A protein surface that mixes charged side chains, polar amides and small hydrophobic patches poses a chemical problem. Water already suits its polar groups, so a binder that covers them must offer something in exchange while also fitting the nonpolar parts. The site considered here is such a surface, formed by strands and loops of protein GOS9-like isoform X1 from Amaranthus tricolor.

The target sequence, which may be one domain of the protein, is: MASMKQGQPIVQYGPYGSQVPQNYSWKVSDSERISAVTVNHGYVVDAIGFELTKPDGSKYNVRFGKNTPNPANIPMKSGEYPTGFTGQYGYDRDRNQVGIVKIKVHTNLNPQGYGPYGLAENVDNIVPFQSPLQYGWPLVGVFGAYDETLESIGVFLREVRMDRRICFFSSEV

The binder is a nanobody (VHH) of 114 residues, which starts as: QVQLVESGGGLVQAGGSLRLSCAASGSIFSLLSFGWYRQAPGKQRELVAAIRSSGNTNYADSVKGRFTLSRDNAKNTVYLQMNSLKPEDTAVYYCNVLNRGRYWGQGTQVTVSS

In silico complex, binder last:
């Protein structure tokens, strides 16, 4: 039987953080790739963003949260893709709301993660969070809520196609 | 520290409207964010609308386009305008400080008949 073209399942986890109703949900197009991750941060996490590269090589950006000065920029190396996040959420006393106060960006090539970003200052009731950081499940989108800062983040993960990598399955379990 | 009193519920026919009020006591009202929650019999309390101290709002998908949340900092009051009401909106409605509310009031009953 000829191999059918099919999308690998997209599985969502989270959101982590505030439980206010979502106001963003975004997935990268199958024809595009995430070429950088950006994080606006200070005392807390202000925004998460992504640079996308189209098939023709042109680039554009999306951002969820406030565009504050001096964002961290995390370009993806050749073969590098984001896999998820670890971090902390808590009650931001300055804004009287729950938000993401610290975050690390994990990739297949940096499993320990870039960061952390956000100082978690003036924050009560800190709770750590971790999305699944699975080999073969690249990050393909995010969802959650933001206002003046990033309040919650969830992840959309997709398993990388394996049709040309048969030996990968035979020894891992 | 902040006491909240809900009012404005009642019996209304499907397609009708109600305006709920959440009156707050305390001097820090303008610094706070508030949510409206509802609880139907046998169900968990759910957040349906949130308004931040900035005035920005979020809504659950089930109420988007029908409910409008606003605040009046001079009167220390949050309002939920509910339009195009459906029988599935029947619940006790509660307001609370967002993500940090320590106490729940009595709520206000909303009943939508067909």
């Amino acid at each position: 039987m000829a191999s059918m073209k099919q999308g690998q399942p997209i599985v969502q986890y989270g959101p982590y953080g505030s439980q206010v109703p979502q106001n963003y949900s975004w997935k990268v197009s199958d024809s595009e790739r995430i070429s950088a991750v950006t994080v606006n941060h200070g005392y807390v996490v202000d925004a998460i963003g992504f640079e996308l590269t189209k098939p023709d090589g042109s680039k554009y950006n999306v951002r969820f949260g406030k565009n504050t000065p001096n964002p961290a920029n995390i370009p993806m190396k050749s073969g590098e893709y984001p896999t998820g996040f670890t971090g902390q959420y808590g009650y931001d006393r300055d804004r009287n709301q729950v938000g993401i106060v610290k975050i690390k960006v994990h990739t297949n090539l940096n499993p320990q993660g870039y960061g952390p970003y956000g100082l978690a200052e003036n924050v009560d009731n800190i709770v750590p969070f971790q999305s699944p950081l699975q080999y073969g499940w690249p990050l393909v989108g995010v969802f959650g809520a933001y206002d003046e800062t990033l309040e919650s983040i969830g992840v959309f993960l997709r398993e990388v196609r394996m049709d040309r990598r048969i030996c990968f399955f035979s020894s891992e379990v | 520290q902040v006491q909240l009193v809900e009012s404005g519920g009642g019996l209304v026919q499907a397609g009708g409207s109600l305006r709920l009020s959440c009156a707050a006591s305390g001097s820090i009202f303008s610094l706070l964010s508030f949510g409206w929650y509802r609880q139907a019999p046998g169900k968990q309390r759910e957040l349906v609308a949130a308004i931040r101290s900035s005035g920005n709002t979020n809504y659950a998908d089930s109420v988007k386009g029908r409910f409008t949340l606003s605040r009046d900092n001079a009167k220390n009051t949050v309002y939920l305008q509910m339009n195009s009401l459906k029988p599935e909106d029947t619940a006790v409605y509660y307001c609370n400080v967002l993500n940090r509310g320590r106490y729940w009031g009595q709520g206000t009953q909303v009943t939508v008949s067909s």

Every structure and outcome here comes from a computer prediction, and none from an experiment. Residues are numbered sequentially along each chain, without an antibody numbering scheme. Mutations are always in the binder, mostly in its binding loops, CDR1, CDR2 and CDR3. Each variant is compared with the parent, the best design up to that point.

What does S54->T, in CDR2, do to the starting design? It is predicted to be harmful. Threonine keeps the hydroxyl and adds a methyl group, but neither design can be placed reliably on the target, so no contact explains the difference. The parent keeps S54.

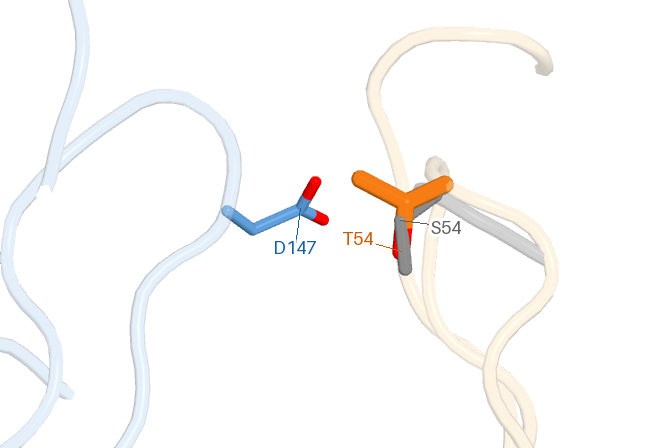
S54->T near target D147, with the parent laid onto the variant's pose; close-ups show the old side chain in gray, the new one in orange and target residues in blue. Throughout, dashed lines are the polar contacts of just the one model drawn; the text follows the consensus of the predictions, so the two can differ.

How does R52->H, also in CDR2, fare? The prediction is that it does harm, and R52 stays. A long, positive side chain becomes a shorter, mostly neutral ring. With the binding position uncertain before and after, the loss cannot be tied to a target partner.

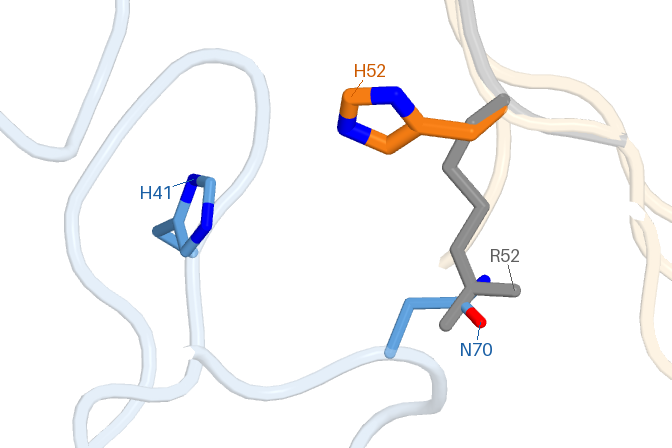
R52->H with target H41 and N70, the parent overlaid on the variant's pose.

What follows from N99->L in CDR3? This mutation is predicted to be harmful and is dropped. It trades a polar amide for a hydrocarbon of similar size, but neither residue has dependable contacts to compare.

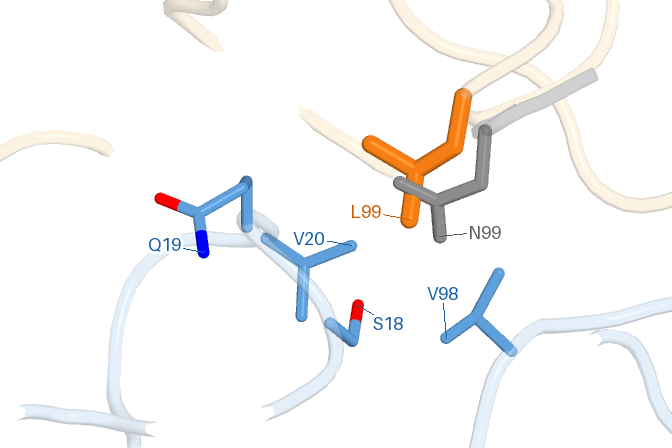
N99->L beside target S18, Q19, V20 and V98.

Does N58->I suit CDR2? It comes out as harmful in the prediction, so the parent stands. Isoleucine is branched and has no side-chain group for hydrogen bonding. The binder's placement remains unsettled, which leaves the cause open.

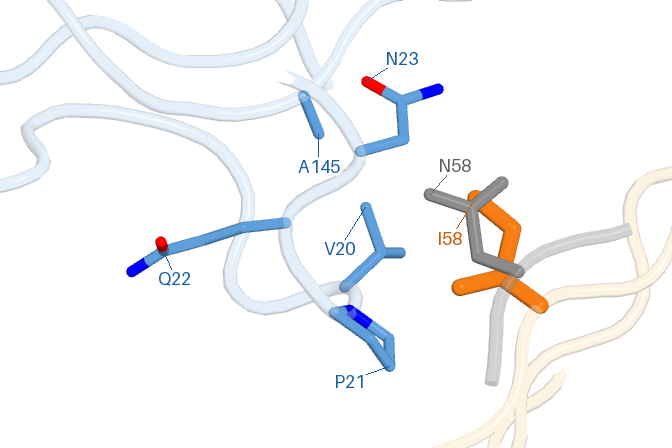
N58->I with target V20, P21, Q22, N23 and A145.

What is the effect of a negative charge in CDR2, through S54->E? The predicted effect is harmful, and serine is retained. Glutamate adds length as well as charge, and without a trustworthy complex there is no telling which matters.

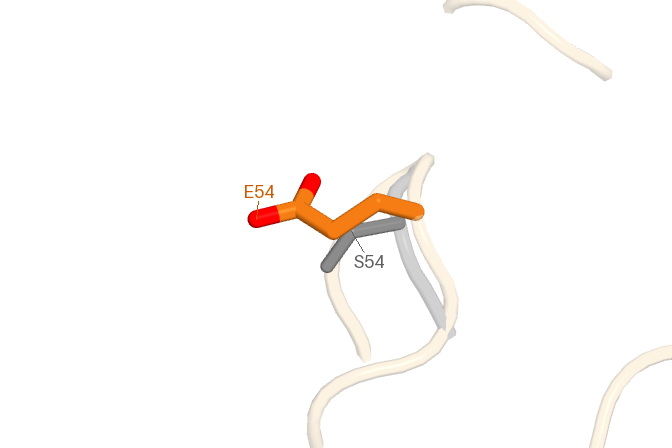
S54->E, with the parent laid onto the variant's pose and no target residue near enough to draw.

How does the design respond to A50->F in CDR2? The mutation is predicted to be harmful and is set aside. An aromatic ring needs far more room than a methyl group, so crowding is possible, though the uncertain structures cannot confirm it.

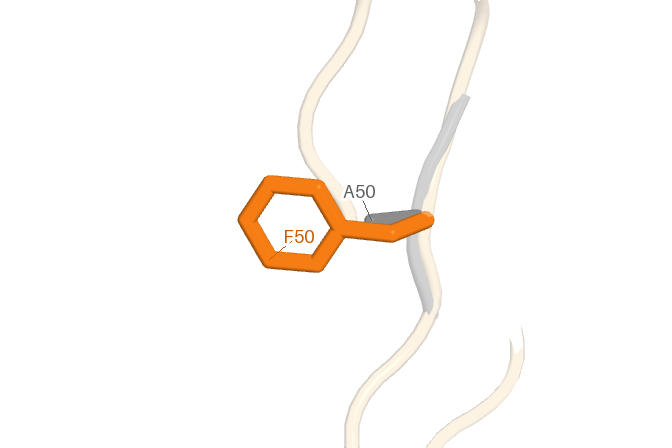
A50->F, with the parent overlaid on the variant's pose and no target residue within drawing range.

What about N58->D, which turns a CDR2 amide into an acid? Harm is predicted, and the parent is unchanged. Aspartate keeps nearly the same shape but gains a charge and loses a hydrogen-bond donor. Neither design docks clearly enough to reveal why that counts against it.

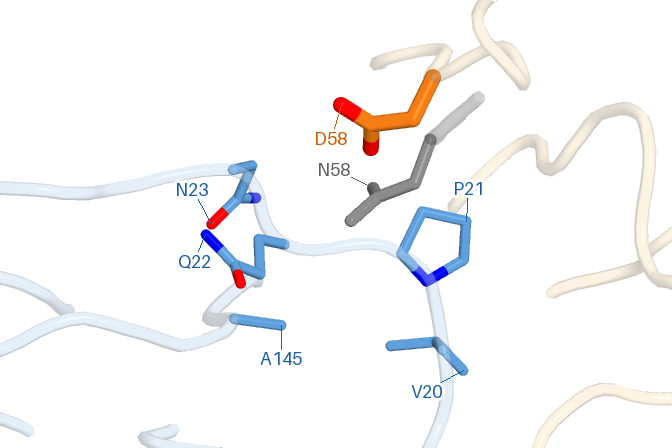
N58->D alongside target V20, P21, Q22, N23 and A145.

What happens with L32->I in CDR1? It is predicted to be harmful, so L32 remains. These hydrophobic side chains differ only in where they branch, and no reliable contacts account for the result.

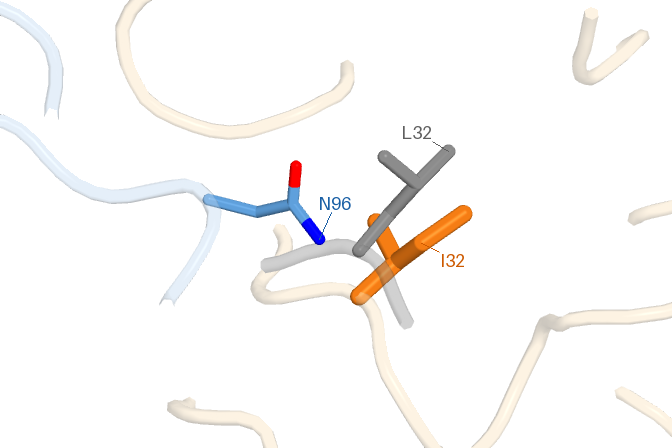
L32->I next to target N96.

How does N56->D, in CDR2, compare with the parent? The computed outcome is harmful, and the mutation is discarded. A carboxylate is generally harder to take out of water than an amide, but both placements are too doubtful to show whether that applies.

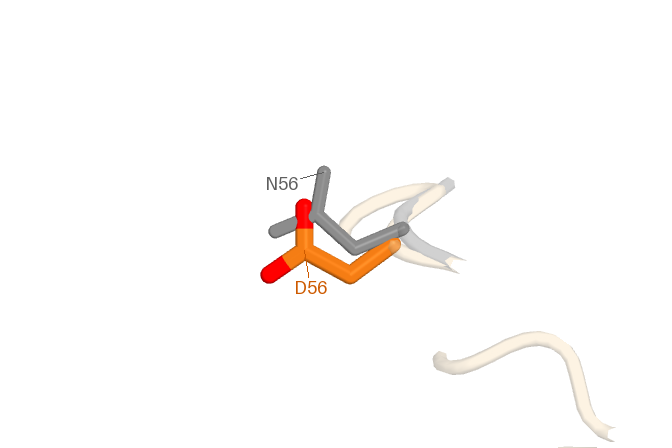
N56->D, with the parent laid onto the variant's pose and no target residue close enough to appear.

What does N58->T bring to CDR2? It is predicted to be helpful, and this variant becomes the parent. Where the asparagine design has no settled position, binder T58 hydrogen-bonds to the backbone of target P21 and rests against target P21 and N23. A compact, branched side chain with a hydroxyl seems to suit this spot. Isoleucine has the branch without the hydroxyl, aspartate cannot ordinarily donate a hydrogen bond, and asparagine may hold its donor at an unsuitable distance.

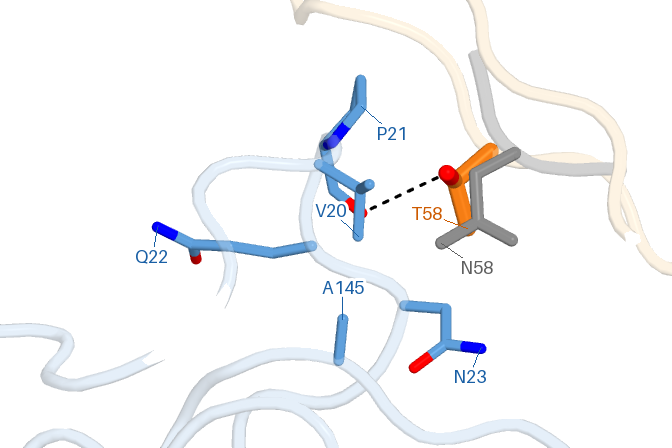
N58->T among target V20, P21, Q22, N23 and A145.

What results from combining S54->F and Y59->H in CDR2 with R100->P in CDR3? The set is predicted to be very harmful and is not kept. In the parent, binder S54 hydrogen-bonds to target D147, binder Y59 just grazes target P21, and binder R100 lies against target Y91 while forming a salt bridge with target D124. The variant has no dependable placement. Phenylalanine removes a hydroxyl, and proline removes a charge and constrains the loop, but the blame cannot be divided among the three mutations.

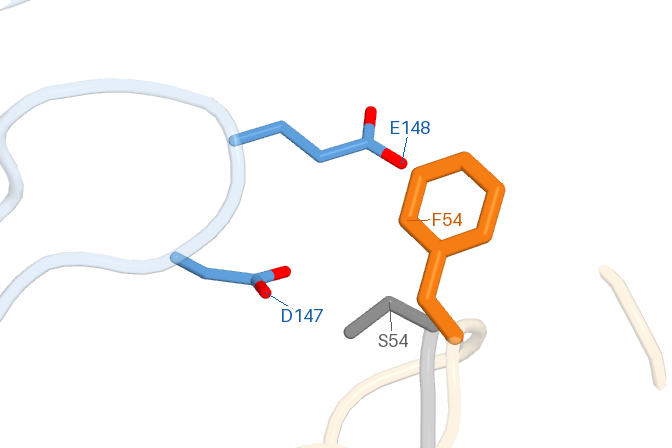
S54->F with target D147 and E148, the variant laid onto the parent's pose.

How do L31->S in CDR1, T58->I in CDR2 and R102->G in CDR3 act together? They are predicted to do considerable harm, and the parent stays. The backbone of binder L31 hydrogen-bonds to target N96 in the parent, while binder R102 has no consistent partner. After the mutations, the docking becomes uncertain. Losing the bond from binder T58 to target P21 is a plausible cause, in line with the earlier isoleucine variant, although the other two mutations may contribute.

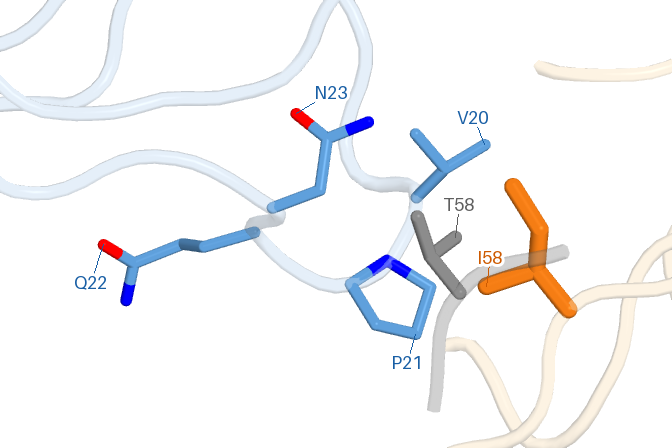
T58->I beside target V20, P21, Q22 and N23.

What about T58->N in CDR2, together with L98->Y and N99->I in CDR3? This combination is predicted to be strongly harmful, so none of it carries forward. In the parent, binder L98 nestles against target V20, and binder N99 against target V98. The variant alters both residues, undoes the helpful threonine at target P21 and loses its defined position. The reversal alone might be enough, so little can be concluded about the CDR3 mutations.

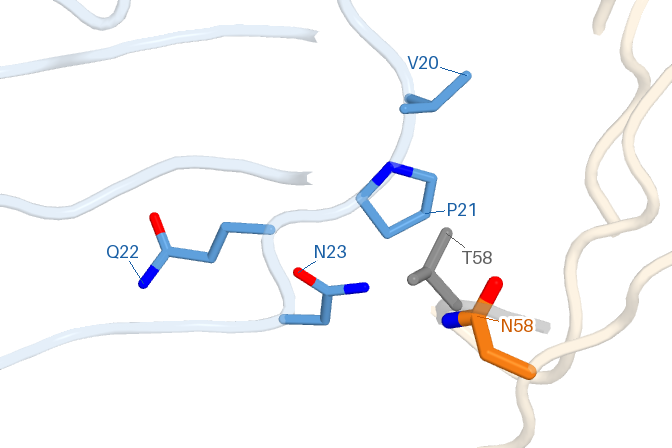
T58->N with target V20, P21, Q22 and N23.

What does an aromatic ring do in CDR2, as R52->Y? The prediction marks it as very harmful, and arginine is kept. Binder R52 lies along target D147 and forms a salt bridge with target E151, whereas the tyrosine variant cannot be placed with confidence. This acidic patch probably favors arginine's reach and positive charge, a reading that also fits the earlier result with histidine.

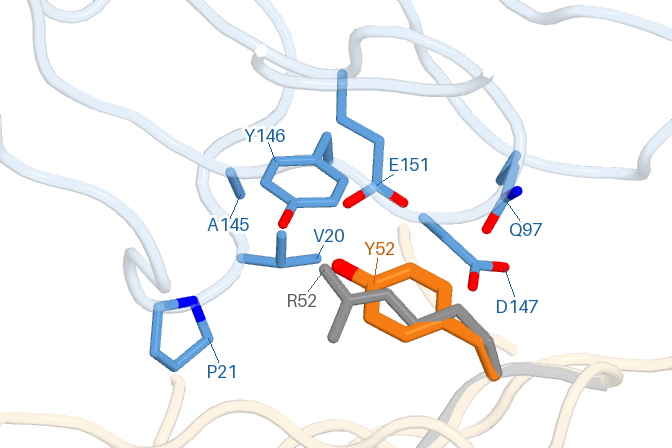
R52->Y with target V20, P21, Q97, A145, Y146, D147 and E151, the variant overlaid on the parent's pose.

How does R100->I, alone in CDR3, turn out? It is predicted to be highly harmful and is rejected. Binder R100 offers both a surface for target Y91 and a charge for target D124, and without it the complex is no longer well defined. Isoleucine, like the proline tried before, is shorter and neutral. Lost reach, lost charge or both could explain the outcome.

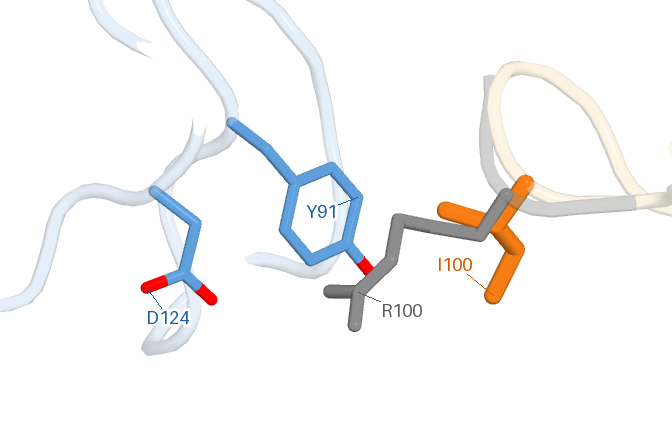
R100->I near target Y91 and D124.

What comes of S53->R in CDR2? It is predicted to be very helpful, and the new parent carries both R53 and T58. Serine here has no lasting contact with the target. Arginine reaches target E148 to form a salt bridge and also leans against target R95. The gain likely comes from putting an idle position to work, with a positive charge that meets another of the target's acids.

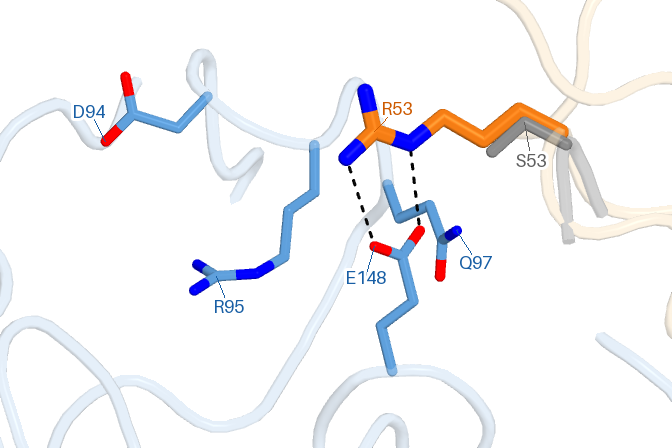
S53->R among target D94, R95, Q97 and E148.

What is the joint effect of L31->M in CDR1, S54->T in CDR2 and N99->G in CDR3? Together they are predicted to be helpful, and all three pass into the parent. Binder M31 keeps the hydrogen bond to target N96, which uses the binder's backbone. Binder T54 preserves serine's hydrogen bond to target D147 and adds packing against target D147 and E148. Binder G99 gives up asparagine's packing against target V98 and only brushes that residue and target Y91. Elsewhere, binder N56 gains a hydrogen bond to target D147.

A closer fit around the acidic loop may explain the benefit, but no single mutation can be credited. S54->T alone is predicted to be harmful in the starting design, so either its effect depends on its surroundings or its companions outweigh it.

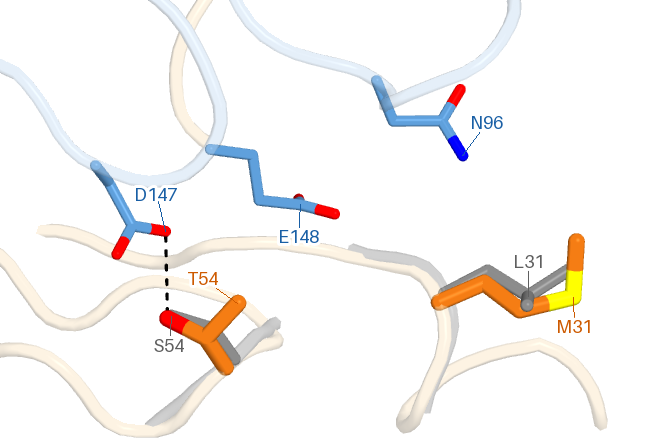
S54->T and L31->M with target N96, D147 and E148.

What does R53->S, restoring the original CDR2 residue, do in this parent? It is predicted to be severely harmful, so R53 stays. Arginine packs beside target R95, close to that like charge, and forms a salt bridge with target E148. With serine, the binder has no reliable placement. The salt bridge and packing appear to outweigh any repulsion, which agrees with the result of the opposite mutation.

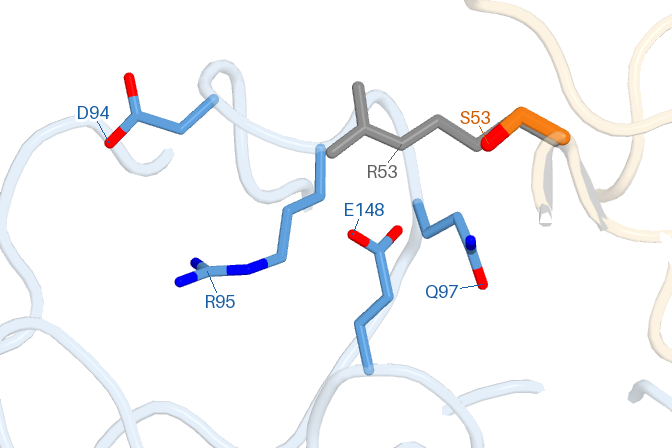
R53->S with target D94, R95, Q97 and E148, the variant laid onto the parent's pose.

The best design overall carries L31->M, S53->R, S54->T, N58->T and N99->G. It is predicted to be far better than the start, and its interface is modelled with confidence.

Its sequence is: QVQLVESGGGLVQAGGSLRLSCAASGSIFSMLSFGWYRQAPGKQRELVAAIRRTGNTTYADSVKGRFTLSRDNAKNTVYLQMNSLKPEDTAVYYCNVLGRGRYWGQGTQVTVSS

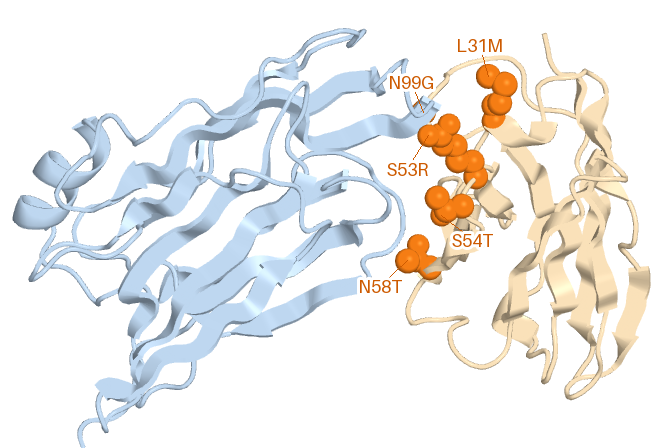
The whole final complex, with the target in pale blue, the binder in pale orange and the side chains that differ from the start as orange spheres.

Against this target, the predictions favor a CDR2 that meets the acidic patch with long, positive side chains: binder R52 for target E151 and binder R53 for target E148. Beside them, the neutral polar residues T54 and N56 hydrogen-bond to target D147. At binder position 58, threonine is favored over asparagine, aspartate and isoleucine, probably because it both packs against target P21 and bonds to its backbone.

In CDR3, the predictions favor keeping R100 against target Y91, although its salt bridge to target D124 is not among the final contacts. Nonpolar binder residues complete the modelled interface. A50, L98 and framework L47 gather around target V20, with L47 also meeting target P21. Binder L32 rests on target N96, which the backbone of binder M31 also engages.

The predictions argue against replacing the arginines at 52, 53 and 100 with the neutral residues tried, and against giving up the threonine at 58. They also disfavor acids at binder positions 54, 56 and 58 and a bulky ring at 50, though that evidence comes from designs whose placement on the target is uncertain.